User: An arginine on a loop of small ribosomal subunit protein bS6, from Thermotoga maritima, meets both the backbone and an aromatic ring of my minibinder.

The target: MAYVKERIYESMFIIAPNVPEEERENLVERVKKIIEERVKGKIDKVERMGMRKFAYEIKKFNEGDYTVIYFRCDGQNLQELENFYRVTPEIIRWQTFRRFDLEKKERKAQREKAAAEATESSEGGSED

The starting binder: MSEEERRRRARKRLLRALKKGISLSEYFELLEEIEKEEGVPPAEFQEMYFEYFRKLNEEEEEQ

Folding the sequences together gives this model.
């Protein structure tokens, strides 16, 4: 079996505040399922950040319910997630980024951990 | 210290955190701390997070 390097993504979405709390919870679960089933992603973390004020109005709202999901995938079907956001009126803003910085940080930590286990803690560079 | 200087210091502190790989929730907590400490309203700084990572993604896609 060949290994495919996985990428780390951060996807943030904001649910309109006039959506009832139970329905906001259902929508978060819907997004999670799209990530797992359509994007073929593995979710690391779901952060329900709660209601937060905006710097300026978004679609006449001055606040919204923030959720951020960190997940891993190969990136091929990422547009399935973006399309869902685009056609879901209750989601008033979204942005998905590849977290290159987190990928680099993880590779560095793995190298340092492996080096420590193979020898004494005579490490090269640690993160500065 | 003037408001412009406080905003400039706030921006530098936030940029340093972004370079270290802060999460969005940690970034919003930092914005709250800076507002309390410096009296700097957070308007443009909320967008700074998203602009930073958008630029990072563009740079990594460059050929």
């Amino acid at each position: 079996m060949a290994y495919v390097k996985e990428r780390i993504y951060e996807s943030m979405f904001i649910i309109a505040p006039n959506v009832p709390e139970e329905e906001r919870e259902n929508l978060v679960e819907r997004v999670k399922k799209i990530i797992e089933e359509r994007v073929k992603g593995k979710i690391d973390k779901v952060e329900r950040m709660g209601m937060r004020k905006f710097a300026y109005e978004i679609k006449k709202f001055n606040e919204g319910d923030y959720t951020v999901i960190y997940f891993r995938c190969d990136g091929q079907n990422l547009q399935e997630l973006e399309n869902f956001y685009r056609v879901t009126p209750e989601i008033i803003r979204w942005q998905t980024f590849r977290r290159f910085d987190l990928e680099k940080k993880e590779r560095k930590a793995q190298r340092e951990k492996a080096a420590a286990e193979a020898t004494e803690s005579s490490e090269g560079g640690s993160e500065d | 210290m003037s408001e412009e200087e406080r905003r400039r210091r706030a921006r530098k502190r936030l940029l340093r955190a972004l370079k270290k790989g802060i999460s969005l929730s940690e970034y919003f907590e930092l914005l709250e701390e800076i507002e309390k400490e410096e009296g700097v309203p957070p308007a443009e700084f909320q967008e700074m997070y998203f602009e930073y990572f958008r630029k990072l993604n563009e740079e990594e896609e460059e050929q």

How do they fit together?

Model: That arginine, Arg99, hydrogen-bonds to the binder's loop backbone at Gly21 and Ile22. Binder helix 2 covers target Met12, Met49, Tyr66 and Val68, while helix 3 runs from target Ala55 past Phe97 to Lys104. All structures and binding effects here are computed, not measured.

User: Binder Phe28 rests on target Met49, Arg52 and Tyr66, and binder Gln46 hydrogen-bonds to the target backbone at Lys53 and Ala55. Is F28R+Q46F something I'd regret ordering?

Model: Probably; predicted binding gets far worse. Arg28 keeps Met49 but sits near the positive Arg52, while Phe46 gives up the backbone bonds and occupies the old ring's patch. Charge repulsion is a plausible cause, though the two substitutions' effects can't be separated. The starting binder remains the reference, the best design so far.

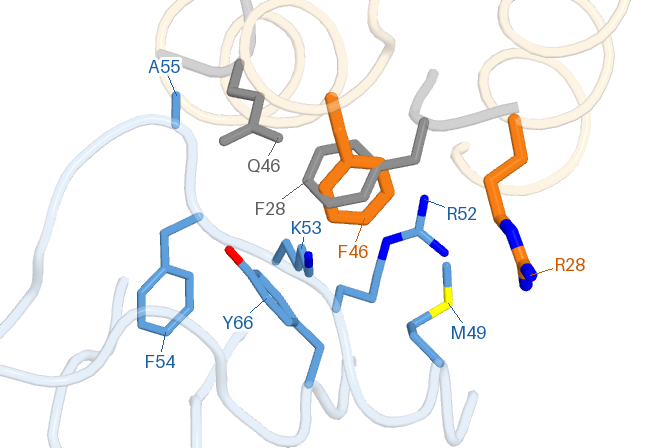
F28R+Q46F, with old side chains gray and new ones orange, beside target Met49, Arg52, Ala55 and Tyr66 in blue. These views use one predicted model apiece and draw its polar contacts as dashes; only those that persist from model to model count as bonds in the text.

User: Binder Phe45, in helix 3, has no lasting contact with the target. Does F45N weaken binding?

Model: No, it is predicted to strengthen it. Asn45 makes no lasting contact either, so the interface doesn't explain the gain. This mutant becomes the reference.

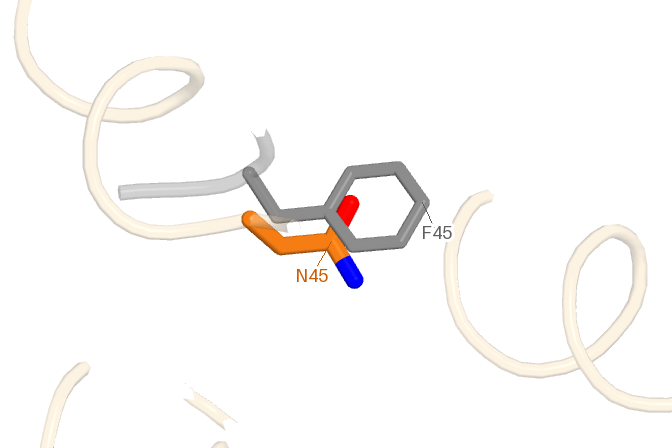
F45N, with no target residue near enough to show.

User: Binder Glu60 lies against target Phe100 and forms a salt bridge with Lys104. How would binding shift with E60Q?

Model: It would likely weaken, according to the prediction. Gln60 still touches Phe100, but the bridge disappears, and binder Asn57 stops leaning on target Arg98. Glutamine is similar in size, so the negative charge probably matters. Glu60 stays.

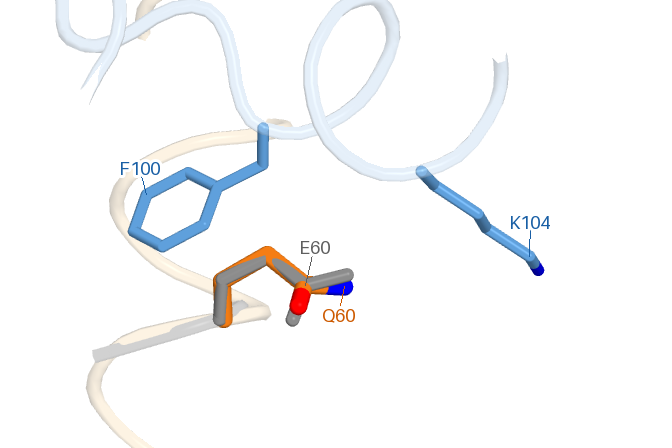
E60Q beside target Phe100 and Lys104.

User: Binder Phe53, in helix 3, sits against target Phe97 and Arg99. Is F53H an upgrade over the reference?

Model: No, it's a large predicted downgrade. His53 keeps both neighbours, but binder Ile22 loses its backbone bond to Arg99, and binder Leu24 leaves target Met12 and Val68. Despite new contacts elsewhere, the smaller, more polar ring seems to seat the binder less well.

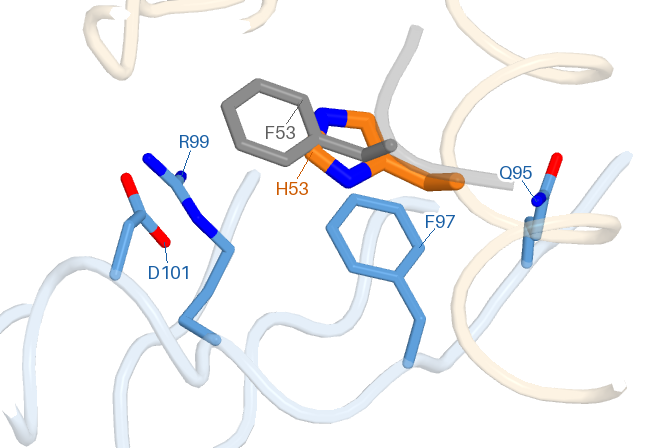
F53H among target Gln95, Phe97, Arg99 and Asp101.

User: Binder Ser25, in helix 2, hydrogen-bonds to target Glu47 and touches Met49. Is S25I predicted to improve on the reference?

Model: No, it's a big step backward. The binder adopts a different pose, with Ile25 against target Tyr66 and Val68. A branched hydrocarbon side chain can't hydrogen-bond to the glutamate, which may favor the move to a greasier patch.

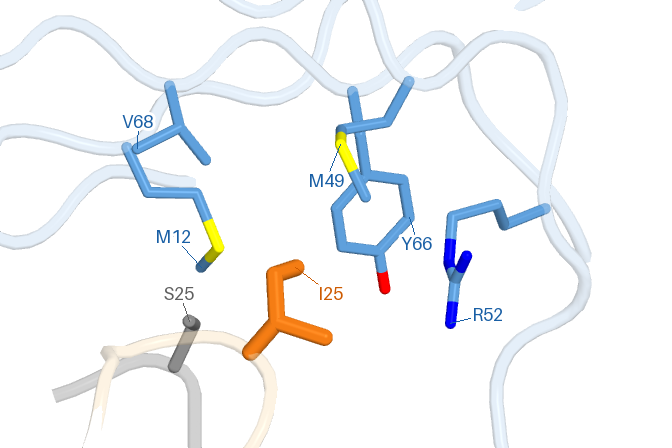
S25I, with the old binder laid onto the new pose, near target Met49, Tyr66 and Val68.

User: Ser23, in the binder's loop, only grazes target Glu47, Tyr70 and Arg99. Tell me what S23L does to affinity.

Model: It raises predicted affinity slightly. Leu23 settles against Tyr70, and binder Asn57 picks up target Phe97. The longer nonpolar side chain probably covers aromatic surface that serine hardly reaches. The reference now carries F45N+S23L.

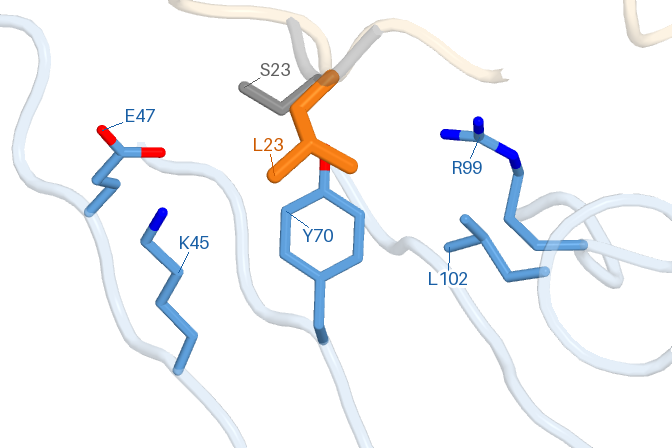
S23L near target Glu47, Tyr70 and Arg99.

User: Binder Leu24 nestles among target Met12, Met49 and Val68, its backbone hydrogen-bonded to Tyr70. Would I regret ordering L24S?

Model: Probably; modelled binding gets worse. Ser24 adds hydrogen bonds to target Glu47 and Tyr70 and keeps the other contacts except Met12. The new polar bonds apparently don't repay the loss of leucine's bulk in this hydrophobic patch. Leu24 stays.

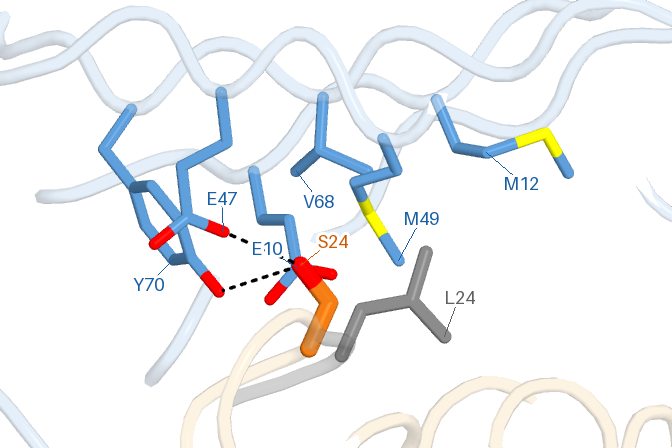
L24S among target Met12, Glu47, Met49, Val68 and Tyr70.

User: Back to binder Ser25, beside target Glu47 and Met49. Does S25R weaken binding?

Model: No, predicted binding looks unaffected. Arg25 touches both residues and forms a salt bridge with the glutamate. Serine and arginine can each partner that carboxylate, whereas isoleucine can't, which may explain all three outcomes. The reference keeps serine.

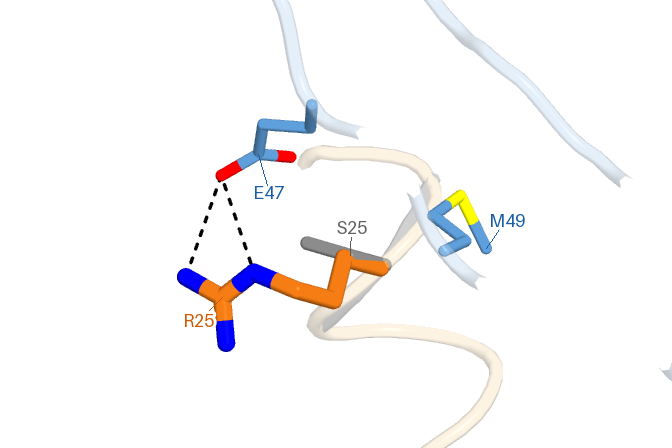
S25R beside target Glu47 and Met49.

User: How would binding shift if binder Phe28, lying across target Met49, Arg52 and Tyr66, took the substitution F28W?

Model: It isn't expected to shift much. Trp28 meets the same residues, and distant additions, including a salt bridge from binder Glu62 to target Arg98, bring no clear benefit. Either aromatic ring seems adequate, and Phe28 stays.

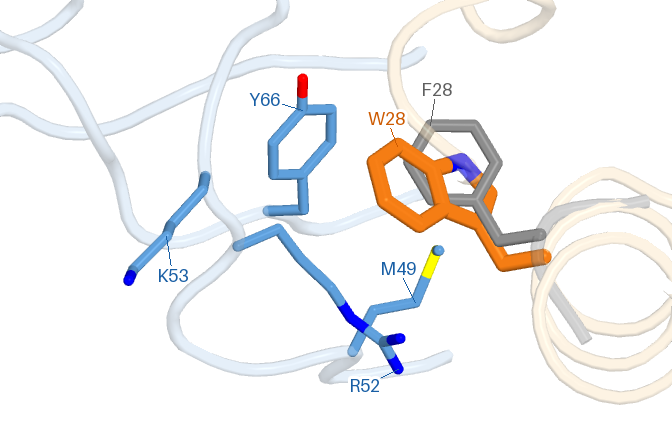
F28W against target Met49, Arg52, Lys53 and Tyr66.

User: Binder Ala43, early in helix 3, touches Ala55 in a target loop. Is A43W an upgrade?

Model: No, it's a sideways move in the predictions. Trp43 reaches target Lys53 as well as Ala55. There seems to be room for bulk at this edge but little reward for it, and the substitution isn't kept.

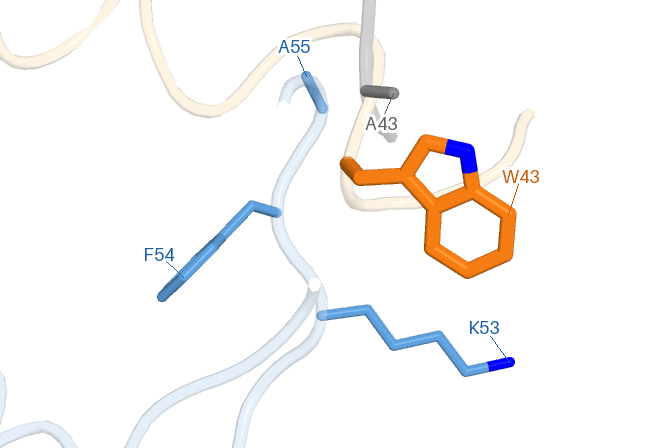
A43W beside target Lys53, Phe54 and Ala55.

User: In the reference, binder Phe50 contacts target Met12 and Phe97. Is the F50V mutant predicted to be an improvement?

Model: No, roughly equal. Val50 trades those partners for target Gln95, and binder Leu56 gains target Asp101. The ring looks less essential than its hydrophobic neighbours would suggest, though the reference retains it.

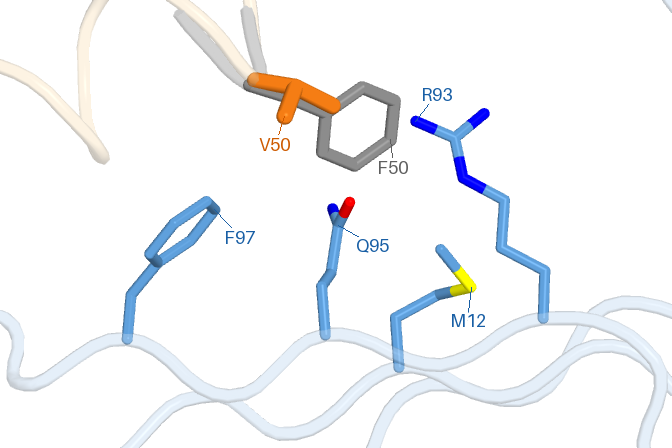
F50V near target Met12, Arg93, Gln95 and Phe97.

User: Binder Gln46 currently hydrogen-bonds to the backbone of target Ala55. Tell me what Q46I does to affinity.

Model: It leaves computed affinity about unchanged. Ile46 only brushes target Lys53 and Tyr66, and binder Ser25 slips off target Met49. The glutamine's bond may be worth little, perhaps because water can replace it. The reference stands.

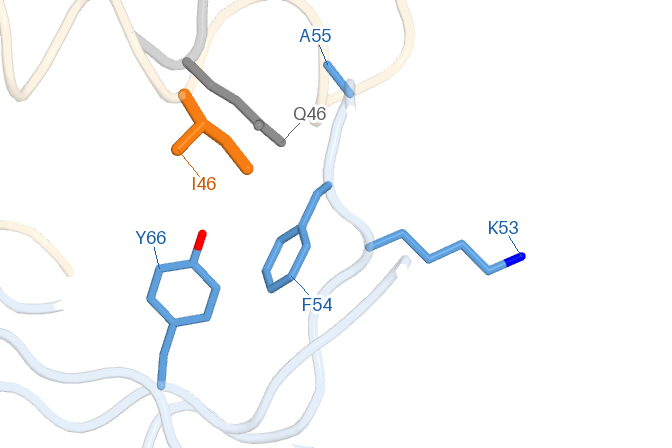
Q46I near target Lys53, Ala55 and Tyr66.

User: Binder Phe50 touches target Met12 and Phe97, and binder Phe53 touches target Phe97 and Arg99. Is F50Q+F53N an order I'd regret?

Model: Probably; binding is predicted to be far worse. Gln50 and Asn53 each retain only Phe97. Binder Ile22 loses its bond to Arg99, Leu24 comes off target Met49, and binder Ser25 switches its hydrogen bonding from target Glu47 to Tyr70. Given F53H and F50V, losing Phe53 is the likelier cause, but this pair doesn't isolate it.

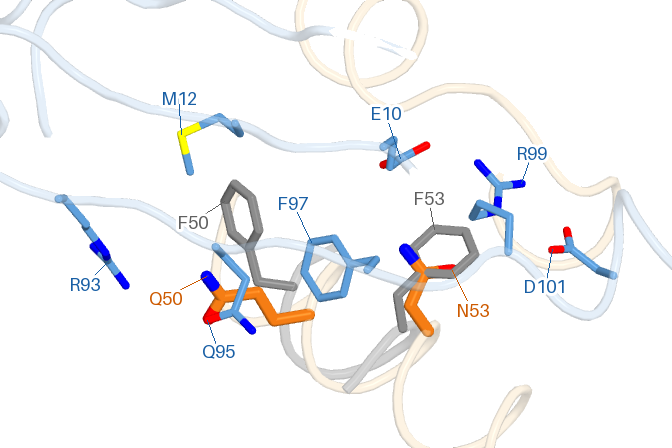
F50Q+F53N among target Met12, Gln95, Phe97 and Arg99.

User: Binder Pro42 has no persistent target contact, and its neighbour Ala43 touches target Ala55. Does P42E+A43T weaken binding?

Model: No, it strengthens it slightly in the prediction. Thr43 lies along target Lys53, Phe54 and Ala55, while Glu42 finds no regular partner. A closer fit to that loop may help, although tryptophan's extra reach brings no gain, and neither substitution can take the credit alone. Both join the reference.

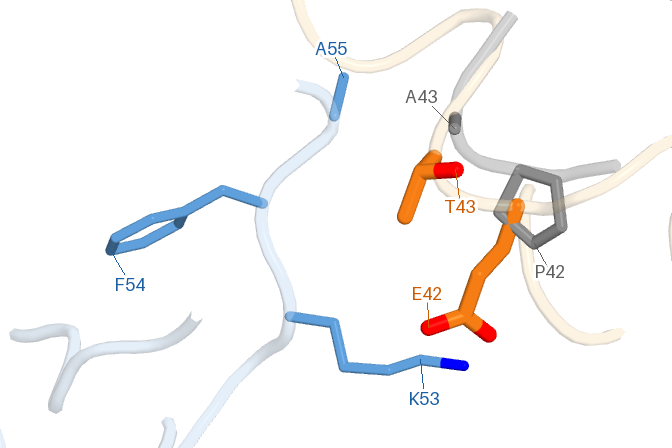
P42E+A43T with target Lys53, Phe54 and Ala55.

User: Binder Val40, in a loop, has no stable target partner, and Gln46 now hydrogen-bonds to the backbone of target Lys53. How would binding shift with V40I+Q46I?

Model: It would probably not shift, going by the model. Ile40 likewise lacks a partner, Ile46 skims target Lys53 and Tyr66, and binder Leu56 gains target Asp101. The glutamine's bond again looks dispensable. Neither substitution is carried forward.

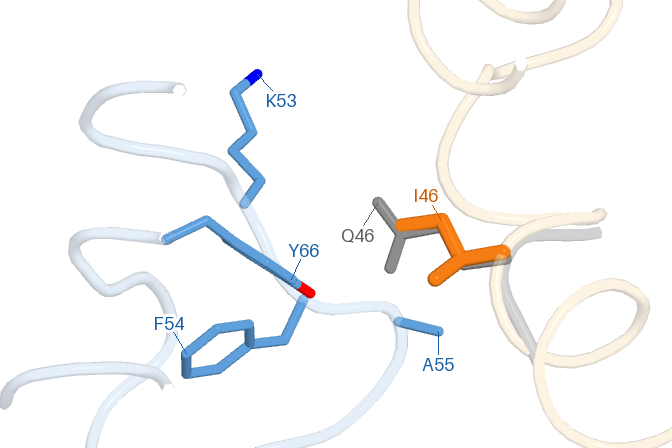
Q46I beside target Lys53, Phe54, Ala55 and Tyr66.

User: Which design comes out best overall?

Model: The one carrying S23L+P42E+A43T+F45N. It is predicted to bind far better than the starting binder, and its interface is modelled with confidence.

Its sequence: MSEEERRRRARKRLLRALKKGILLSEYFELLEEIEKEEGVPETENQEMYFEYFRKLNEEEEEQ

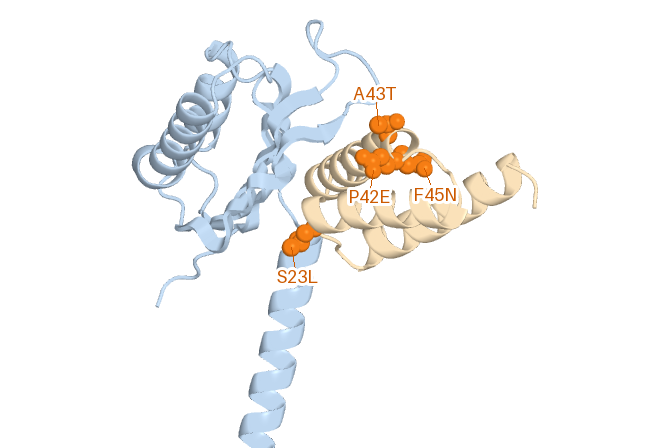
The whole final complex, with the target pale blue, the binder pale orange and side chains that differ from the start as orange spheres.

User: So what does this target want from a binder?

Model: The predictions favor hydrophobic anchors on the target's strands: binder Leu24 against target Met12, Met49 and Val68, and binder Phe53 against target Phe97 and the nearby Arg99, which also holds the binder's loop backbone. At binder position 28, phenylalanine and tryptophan both suit target Met49, Arg52 and Tyr66.

Around these, they favor serine or arginine at 25 to partner target Glu47, a negative charge at 60 for target Lys104 and, modestly, leucine at 23 against target Tyr70. Binder Glu42 and Thr43 help slightly as a pair, and Asn45 helps for reasons the contacts don't reveal. Positions 43, 46 and 50 tolerate some change.

They disfavor smaller, polar replacements at 24 or 53, isoleucine at 25, removing the charge at 60 and, less certainly, a positive charge at 28 beside target Arg52.